The target is biphenyl 2,3-dioxygenase from Alphaproteobacteria, possibly a single domain of it.

Target sequence: MFARTLKIIFTYFIISFSFINYVISEDLTKQESIEKVVYFKGISGKSHYYEPSELTFYTGKLYRLILKNVSDSKHYFSSNSFSKSIFTRKIQINSNGKKLAEVKGIINEVEVWPNHQIEWWFIPIKTGRFEDLFCKVKDMKSGLKHSEMGMQGVIIIK

Starting nanobody, numbered sequentially along the chain: EVQLVESGGGLVQPGGSLRLSCAASGFLVRFMRIAWFRQAPGKEREGVSGIRSVIKTTYYADSVKGRFTISSDNAKNTVYLQMNSLRPEDTAVYYCARAEPGVGNYLDEDNMDYWGKGTLVTVSS

In silico complex, binder last:
Amino acid sequence: MFARTLKIIFTYFIISFSFINYVISEDLTKQESIEKVVYFKGISGKSHYYEPSELTFYTGKLYRLILKNVSDSKHYFSSNSFSKSIFTRKIQINSNGKKLAEVKGIINEVEVWPNHQIEWWFIPIKTGRFEDLFCKVKDMKSGLKHSEMGMQGVIIIK
Amino acid sequence: EVQLVESGGGLVQPGGSLRLSCAASGFLVRFMRIAWFRQAPGKEREGVSGIRSVIKTTYYADSVKGRFTISSDNAKNTVYLQMNSLRPEDTAVYYCARAEPGVGNYLDEDNMDYWGKGTLVTVSS
């Protein structure tokens, strides 16, 4: 009686332990995307900025980041620390609502010209607070960098 | 013309409080790094606290953490240093300084391009 009861208890522990250790591997590029939009705004000689200037992403999620320039100046979206902390699936460029081009590889920076937009598809892989989001373009009217006129931000990956 | 004007210094007893103000003109404080430095008699100037308002980032020297709070009022273009639980070793001339936006040490004196004249804080019985 005692030895049979001990075998049954031991069998239940083994089954429970095996179930706890079960892990499923997934292709993270095969999930639905989460859309985010950042507007590039401002007026030459006065101001330049990202809207929003604080961005939050979660590791393991596929993001479709739309960078849309509604200003009168070209702008960079550039953060070396952010670029090192994500897997870029693609940059996609559309024209008249249709795909024009895809760019794949390691992307450190994107430049977007007035009245245009691009899509950055990526999966964040490292948590952090990235404080190096700047636009390095020089404003021809003021002679200041766009970052000195407001074109700076922070990216948080959780 | 870029200017930084400190005010609010004075004589205070140990354990007391003071609020320093740094009024800026010729630029917008919200787009720059602003820091407070201090220099006690016979000592090197040291960083105290810094702020980068656009990204809501603040920095403190270890010696003042928990006692000092830096903040900004962007509408008044002014940066504040609230100093609580003051000690005799906090006695110094306090300077406000500006740097261009950037990464790295917010309390690095070598990154500052404009300085105020300073305001004296004396902590004594």

All structures and outcomes here come from computation, and no affinity has been measured.

## Mutant 1: R52N

The binder with R52N is predicted to be a weaker hit than the starting design, which remains the working design. In CDR2, R52 hydrogen-bonds to the target's Q152 and E131 backbone and rests against F134. The mutant cannot be placed reliably, perhaps because asparagine is too short to span these residues.

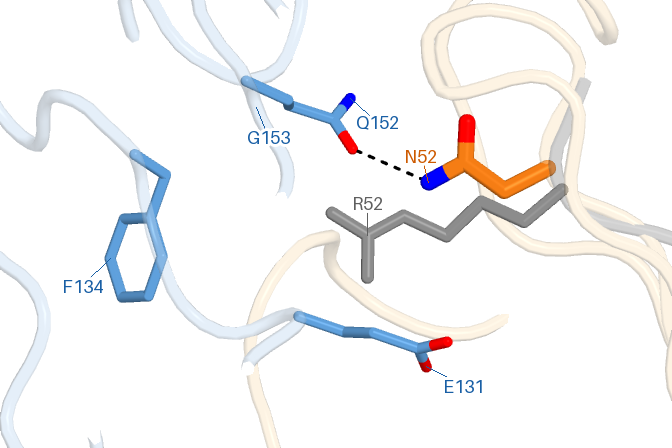
R52N beside target E131, F134 and Q152, with the old side chain gray, the new one orange and target residues blue. Here and below, any dashes link polar atoms that lie close in one sampled model; the description keeps to bonds found in a majority of the models.

## Mutant 2: F31Y and Y59F

Modelled binding after F31Y and Y59F is about unchanged, and neither is kept. In CDR1, Y31 retains phenylalanine's contacts with target M149 and G150 and its backbone hydrogen bond to Q152, while also reaching E148. In CDR2, F59 lacks the hydroxyl that bonded to target E131. Either both changes are minor or they offset each other.

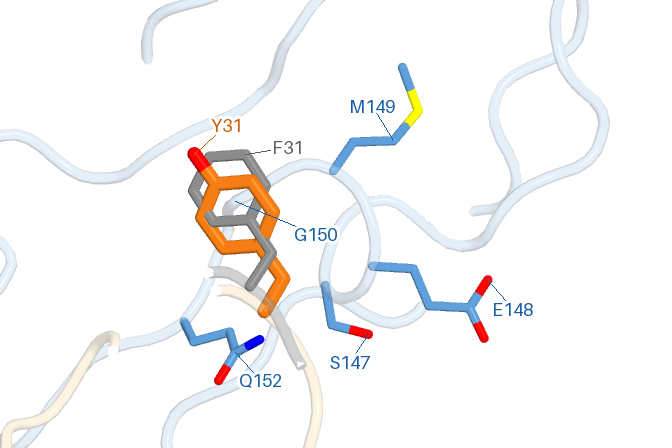
F31Y with target E148, M149, G150 and Q152.

## Mutant 3: I55W

Predicted affinity for the I55W mutant goes down. In CDR2, I55 lies against target E131 and G153, and its backbone hydrogen-bonds to R129. Tryptophan yields no dependable pose, suggesting that its large ring fits this site poorly.

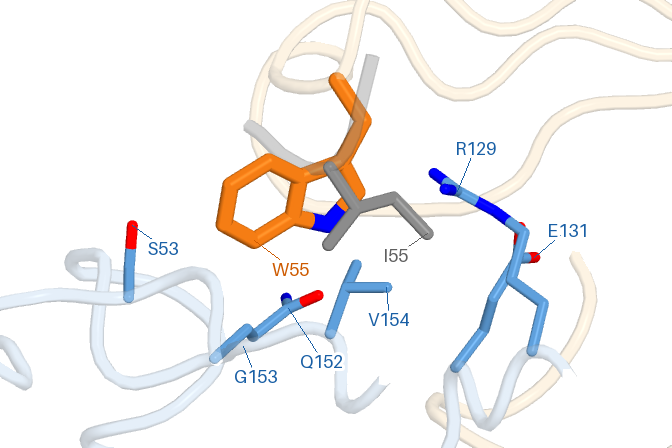
I55W with target R129, E131, G153 and V154.

## Mutant 4: R52D

R52D gives a weaker predicted hit than the working design, with no trustworthy pose. Aspartate gives up arginine's reach and hydrogen-bond donors, and would bring negative charge near the target's acidic E131. Since neutral asparagine also scores worse, charge reversal is unlikely to be the whole explanation.

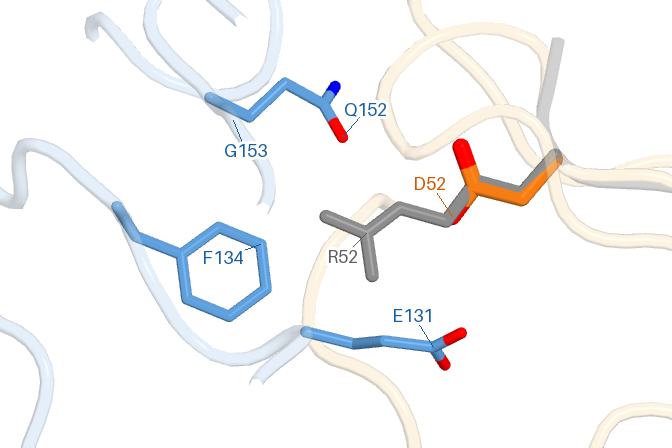
R52D, laid onto the earlier design's pose, with target E131, F134 and Q152.

## Mutant 5: F31L and I55K

Binding after F31L and I55K is predicted to weaken. Leucine removes the aromatic ring beside target M149 and G150, while lysine puts a flexible, charged chain where isoleucine met E131 and G153. The pose is uncertain, and the loss cannot be assigned to either mutation.

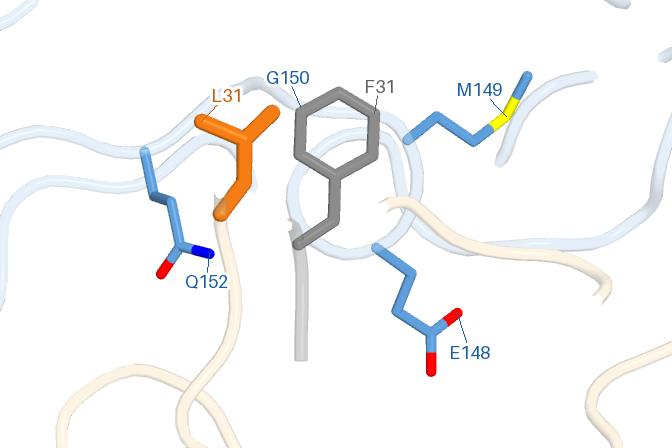
F31L with target M149, G150 and Q152.

## Mutant 6: F31N

Computed affinity rises with F31N, and this mutant becomes the working design. Asparagine keeps the contact with target M149 and the backbone bond to Q152. It gives up G150 but now touches E148 and hydrogen-bonds to its backbone. A small amide that pairs with the main chain of this short helix appears to suit the site better than a ring.

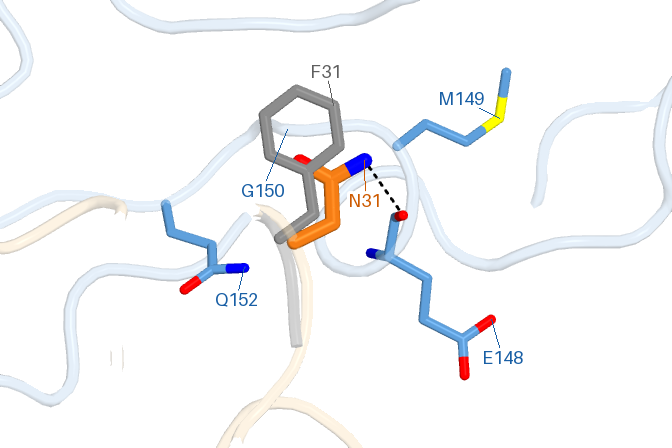
F31N with target E148, M149, G150 and Q152.

## Mutant 7: R30H and I55L

The binder with R30H and I55L is predicted to be a much weaker hit. R30, in CDR1, has no persistent contact with the target, whereas I55 in the working design touches V154 as well as E131 and G153. This makes I55L the likelier cause, although the unresolved pose and paired mutations leave the question open.

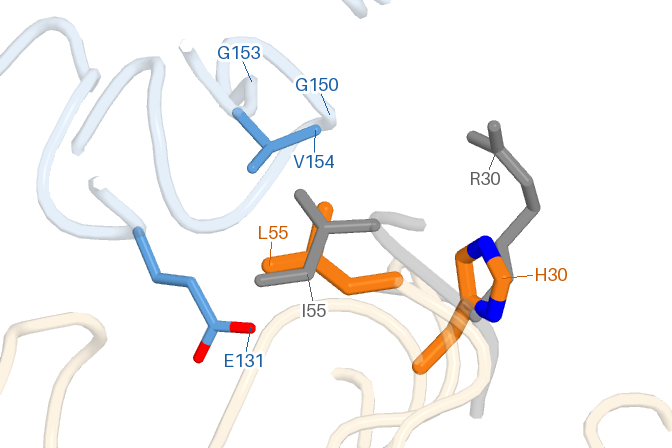
I55L and R30H with target E131, G150, G153 and V154.

## Mutant 8: T57S

Modelled binding after T57S is essentially the same, so the working design keeps threonine. Both residues hydrogen-bond from CDR2 to target R129 and E131. The hydroxyl they share seems to do the work, with threonine's methyl group adding little.

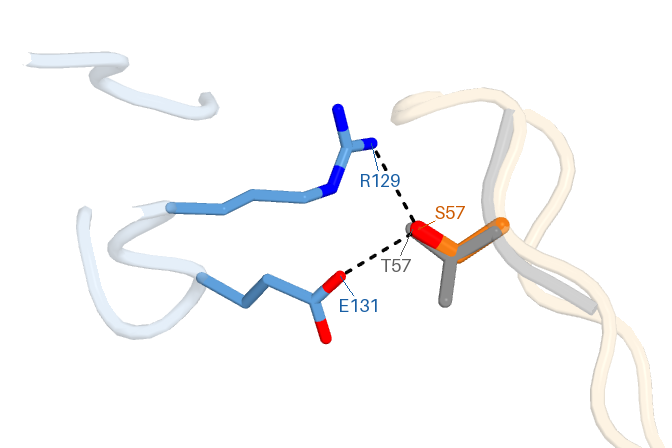
T57S with target R129 and E131.

## Mutant 9: Y59K and G102Y

Predicted affinity falls with Y59K and G102Y together. Y59 has no stable target contact in this working design, and lysine gains none. In CDR3, G102 only grazes target F134, while tyrosine lies against both F134 and S147. The added contact does not explain the decline, which could reflect lost glycine flexibility or the missing ring at 59.

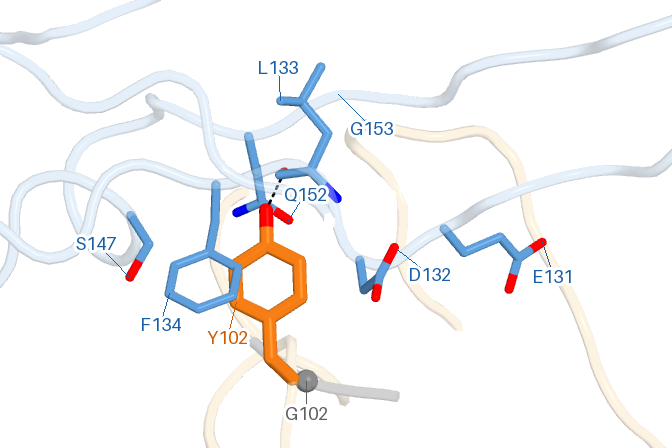
G102Y with target D132, F134, S147 and Q152.

## Mutant 10: I55L

I55L alone makes a far weaker predicted hit, with no credible pose. It is therefore sufficient for a large loss without R30H. Leucine matches isoleucine in size and hydrophobicity but branches one carbon farther from the backbone, so the fit against target E131, G153 and V154 probably depends on shape.

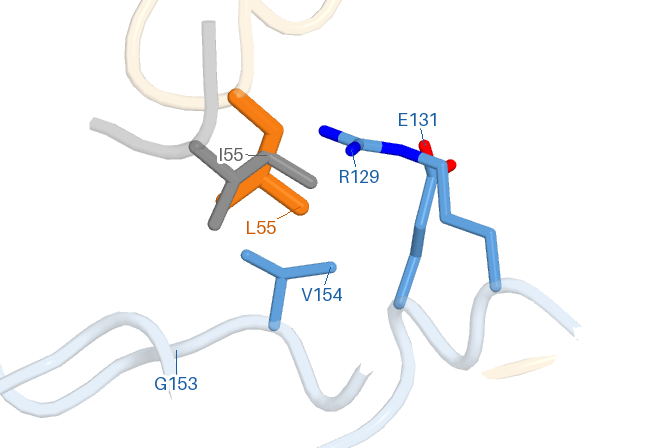
I55L with target R129, E131, G153 and V154.

## Mutant 11: V54L

Binding after V54L is predicted to improve, and the mutation joins F31N in the working design. In CDR2, valine touches only target Q152, while the longer leucine also reaches G150. Glycine leaves its backbone exposed, and leucine plausibly covers that surface, which binder residue 31 stopped touching with F31N.

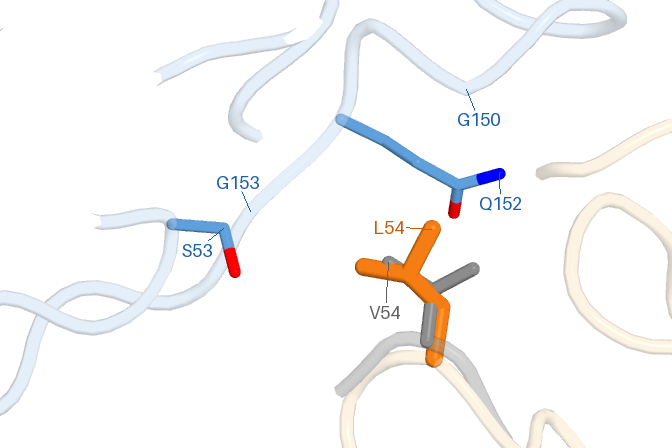
V54L with target G150, Q152 and G153.

## Mutant 12: I55L alongside L54

Computed affinity drops sharply when I55L is added to the new working design. Leucine preserves the backbone bond to target R129 and the contacts with E131 and G153, but loses V154. The binder's R52 also loses target F134, and its CDR3 residues E100 and P101 no longer rest against E148. A small change in shape thus seems to unsettle distant parts of the interface.

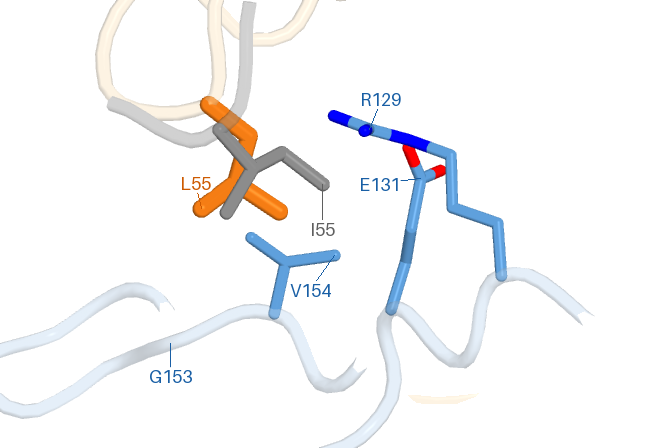
I55L in the L54 background, with target R129, E131, G153 and V154.

## Mutant 13: I55L and E109P

The binder with I55L and E109P is a much weaker hit in the model. Residue 109, in CDR3, makes no lasting target contact as either glutamate or proline. L55 again misses target V154, while the binder's R52, P101 and V103 lose their packing with F134, E148 and E131, respectively. This resembles I55L alone, with no sign that proline compensates.

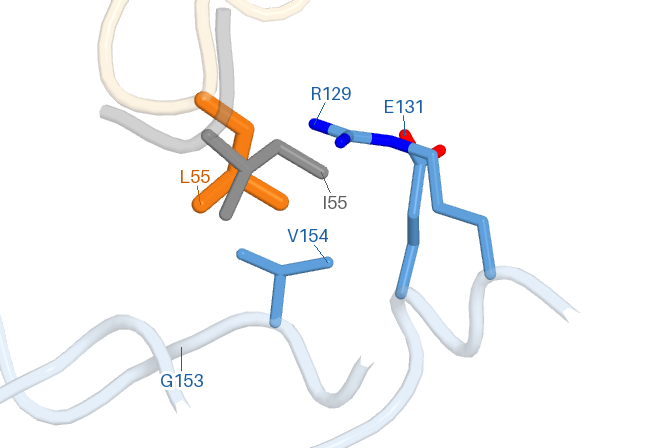
I55L with target R129, E131, G153 and V154.

## Mutant 14: M32Y and T57S

Predicted binding improves after M32Y and T57S, and both enter the working design. In CDR1, tyrosine keeps methionine's contact with target E148 and adds a hydrogen bond, its hydroxyl being well suited to a carboxylate. S57 bonds to target R129 and E131, whereas T57 in this background engages only E131. The binder's P101 also gains contact with F134. The earlier neutrality of T57S points toward M32Y, but neither is tested alone in this background.

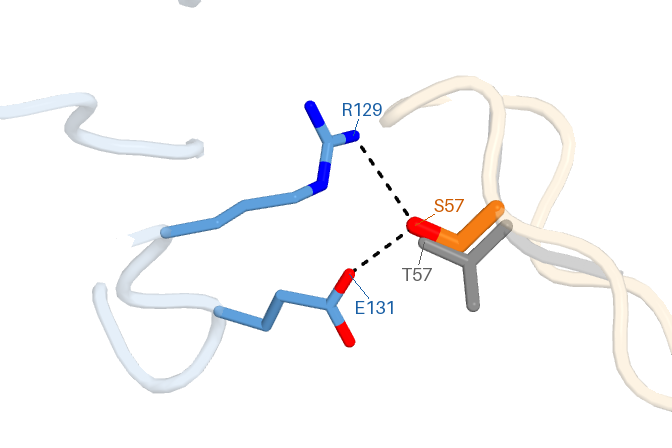
T57S with target R129 and E131.

## Mutant 15: I55V and P101R

Predicted affinity goes down steeply with I55V and P101R, and no reliable pose emerges. Valine shortens the side chain facing target E131, G153 and V154. Arginine replaces a compact, rigid proline nestled among target F134, S147, E148 and Q152. Either change could disrupt the fit, and their effects cannot be separated.

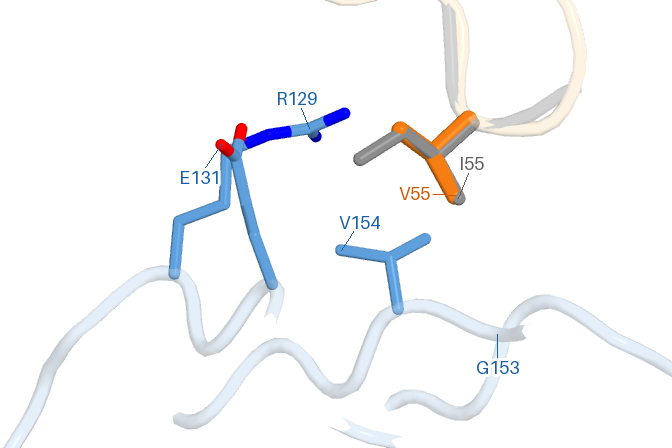
I55V, laid onto the earlier design's pose, with target R129, E131, G153 and V154.

## Mutant 16: R52K

R52K yields a far weaker predicted hit than the working design. Lysine keeps the hydrogen bond to the target's E131 backbone but loses F134 and Q152. Although the binder's I55 gains contact with Q152, E100 loses its packing with target E148, and V103 with E131 and D132. Positive charge alone appears insufficient. Together with R52N and R52D, this suggests a need for arginine's long reach and flat guanidinium group, which can bond in several directions.

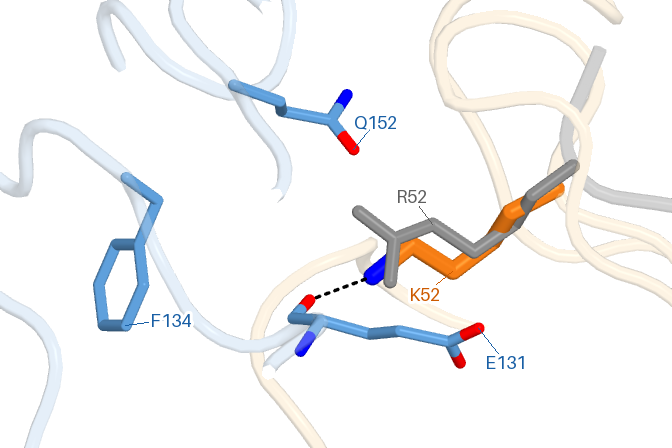
R52K with target E131, F134 and Q152.

## Mutant 17: Y59I

Modelled binding after Y59I is greatly reduced. In this working design Y59 hydrogen-bonds to target E131, which isoleucine cannot do, and the mutant's placement is uncertain. Yet the mutant containing Y59F lost that bond with no net cost, so the aromatic ring may matter more than the hydroxyl, perhaps by supporting CDR2.

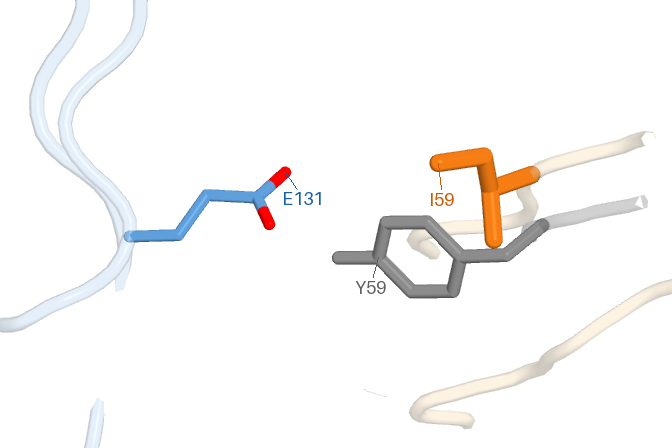
Y59I with target E131.

## What the target wants from a binder

The best design overall is mutant 14, which carries F31N, M32Y, V54L and T57S. It is predicted to bind far better than the starting nanobody, with a confidently modelled interface.

Final sequence: EVQLVESGGGLVQPGGSLRLSCAASGFLVRNYRIAWFRQAPGKEREGVSGIRSLIKSTYYADSVKGRFTISSDNAKNTVYLQMNSLRPEDTAVYYCARAEPGVGNYLDEDNMDYWGKGTLVTVSS

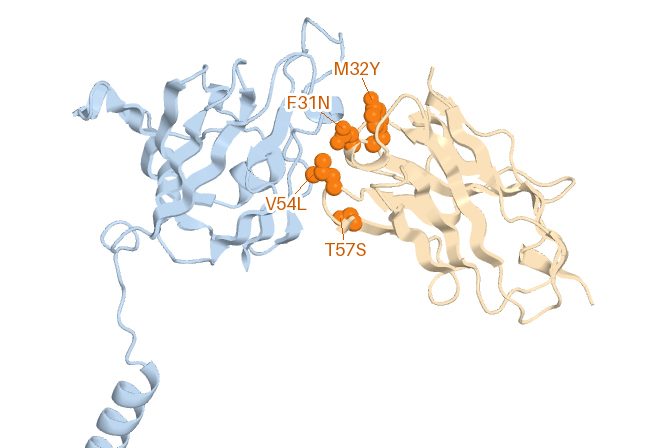
The final complex, with the target pale blue, the binder pale orange and side chains that differ from the start as orange spheres.

The predictions favor a CDR2 that closely fits target R129, E131, F134 and the stretch from Q152 to V154. Position 52 calls for arginine and position 55 for isoleucine. Leucine at 54 extends coverage to target G150, a small hydroxyl side chain at 57 bonds to R129 and E131, and position 59 appears best left aromatic.

In CDR1, they favor hydrogen-bond donors directed at target E148, with asparagine at 31 for its backbone and probably tyrosine at 32. In CDR3, P101 and V103 supply compact nonpolar contacts around target F134, and E100 forms a salt bridge with K145 despite lying near the like-charged E148. These CDR3 preferences are less certain, since none of these positions is mutated alone.

The predictions argue against shortening R52 or replacing it with lysine, enlarging or reshaping I55, and putting isoleucine at 59. Even conservative exchanges such as R52K and I55L are predicted to cost a great deal, while the gains accompany added hydrogen bonds and modestly extended contacts around those anchors.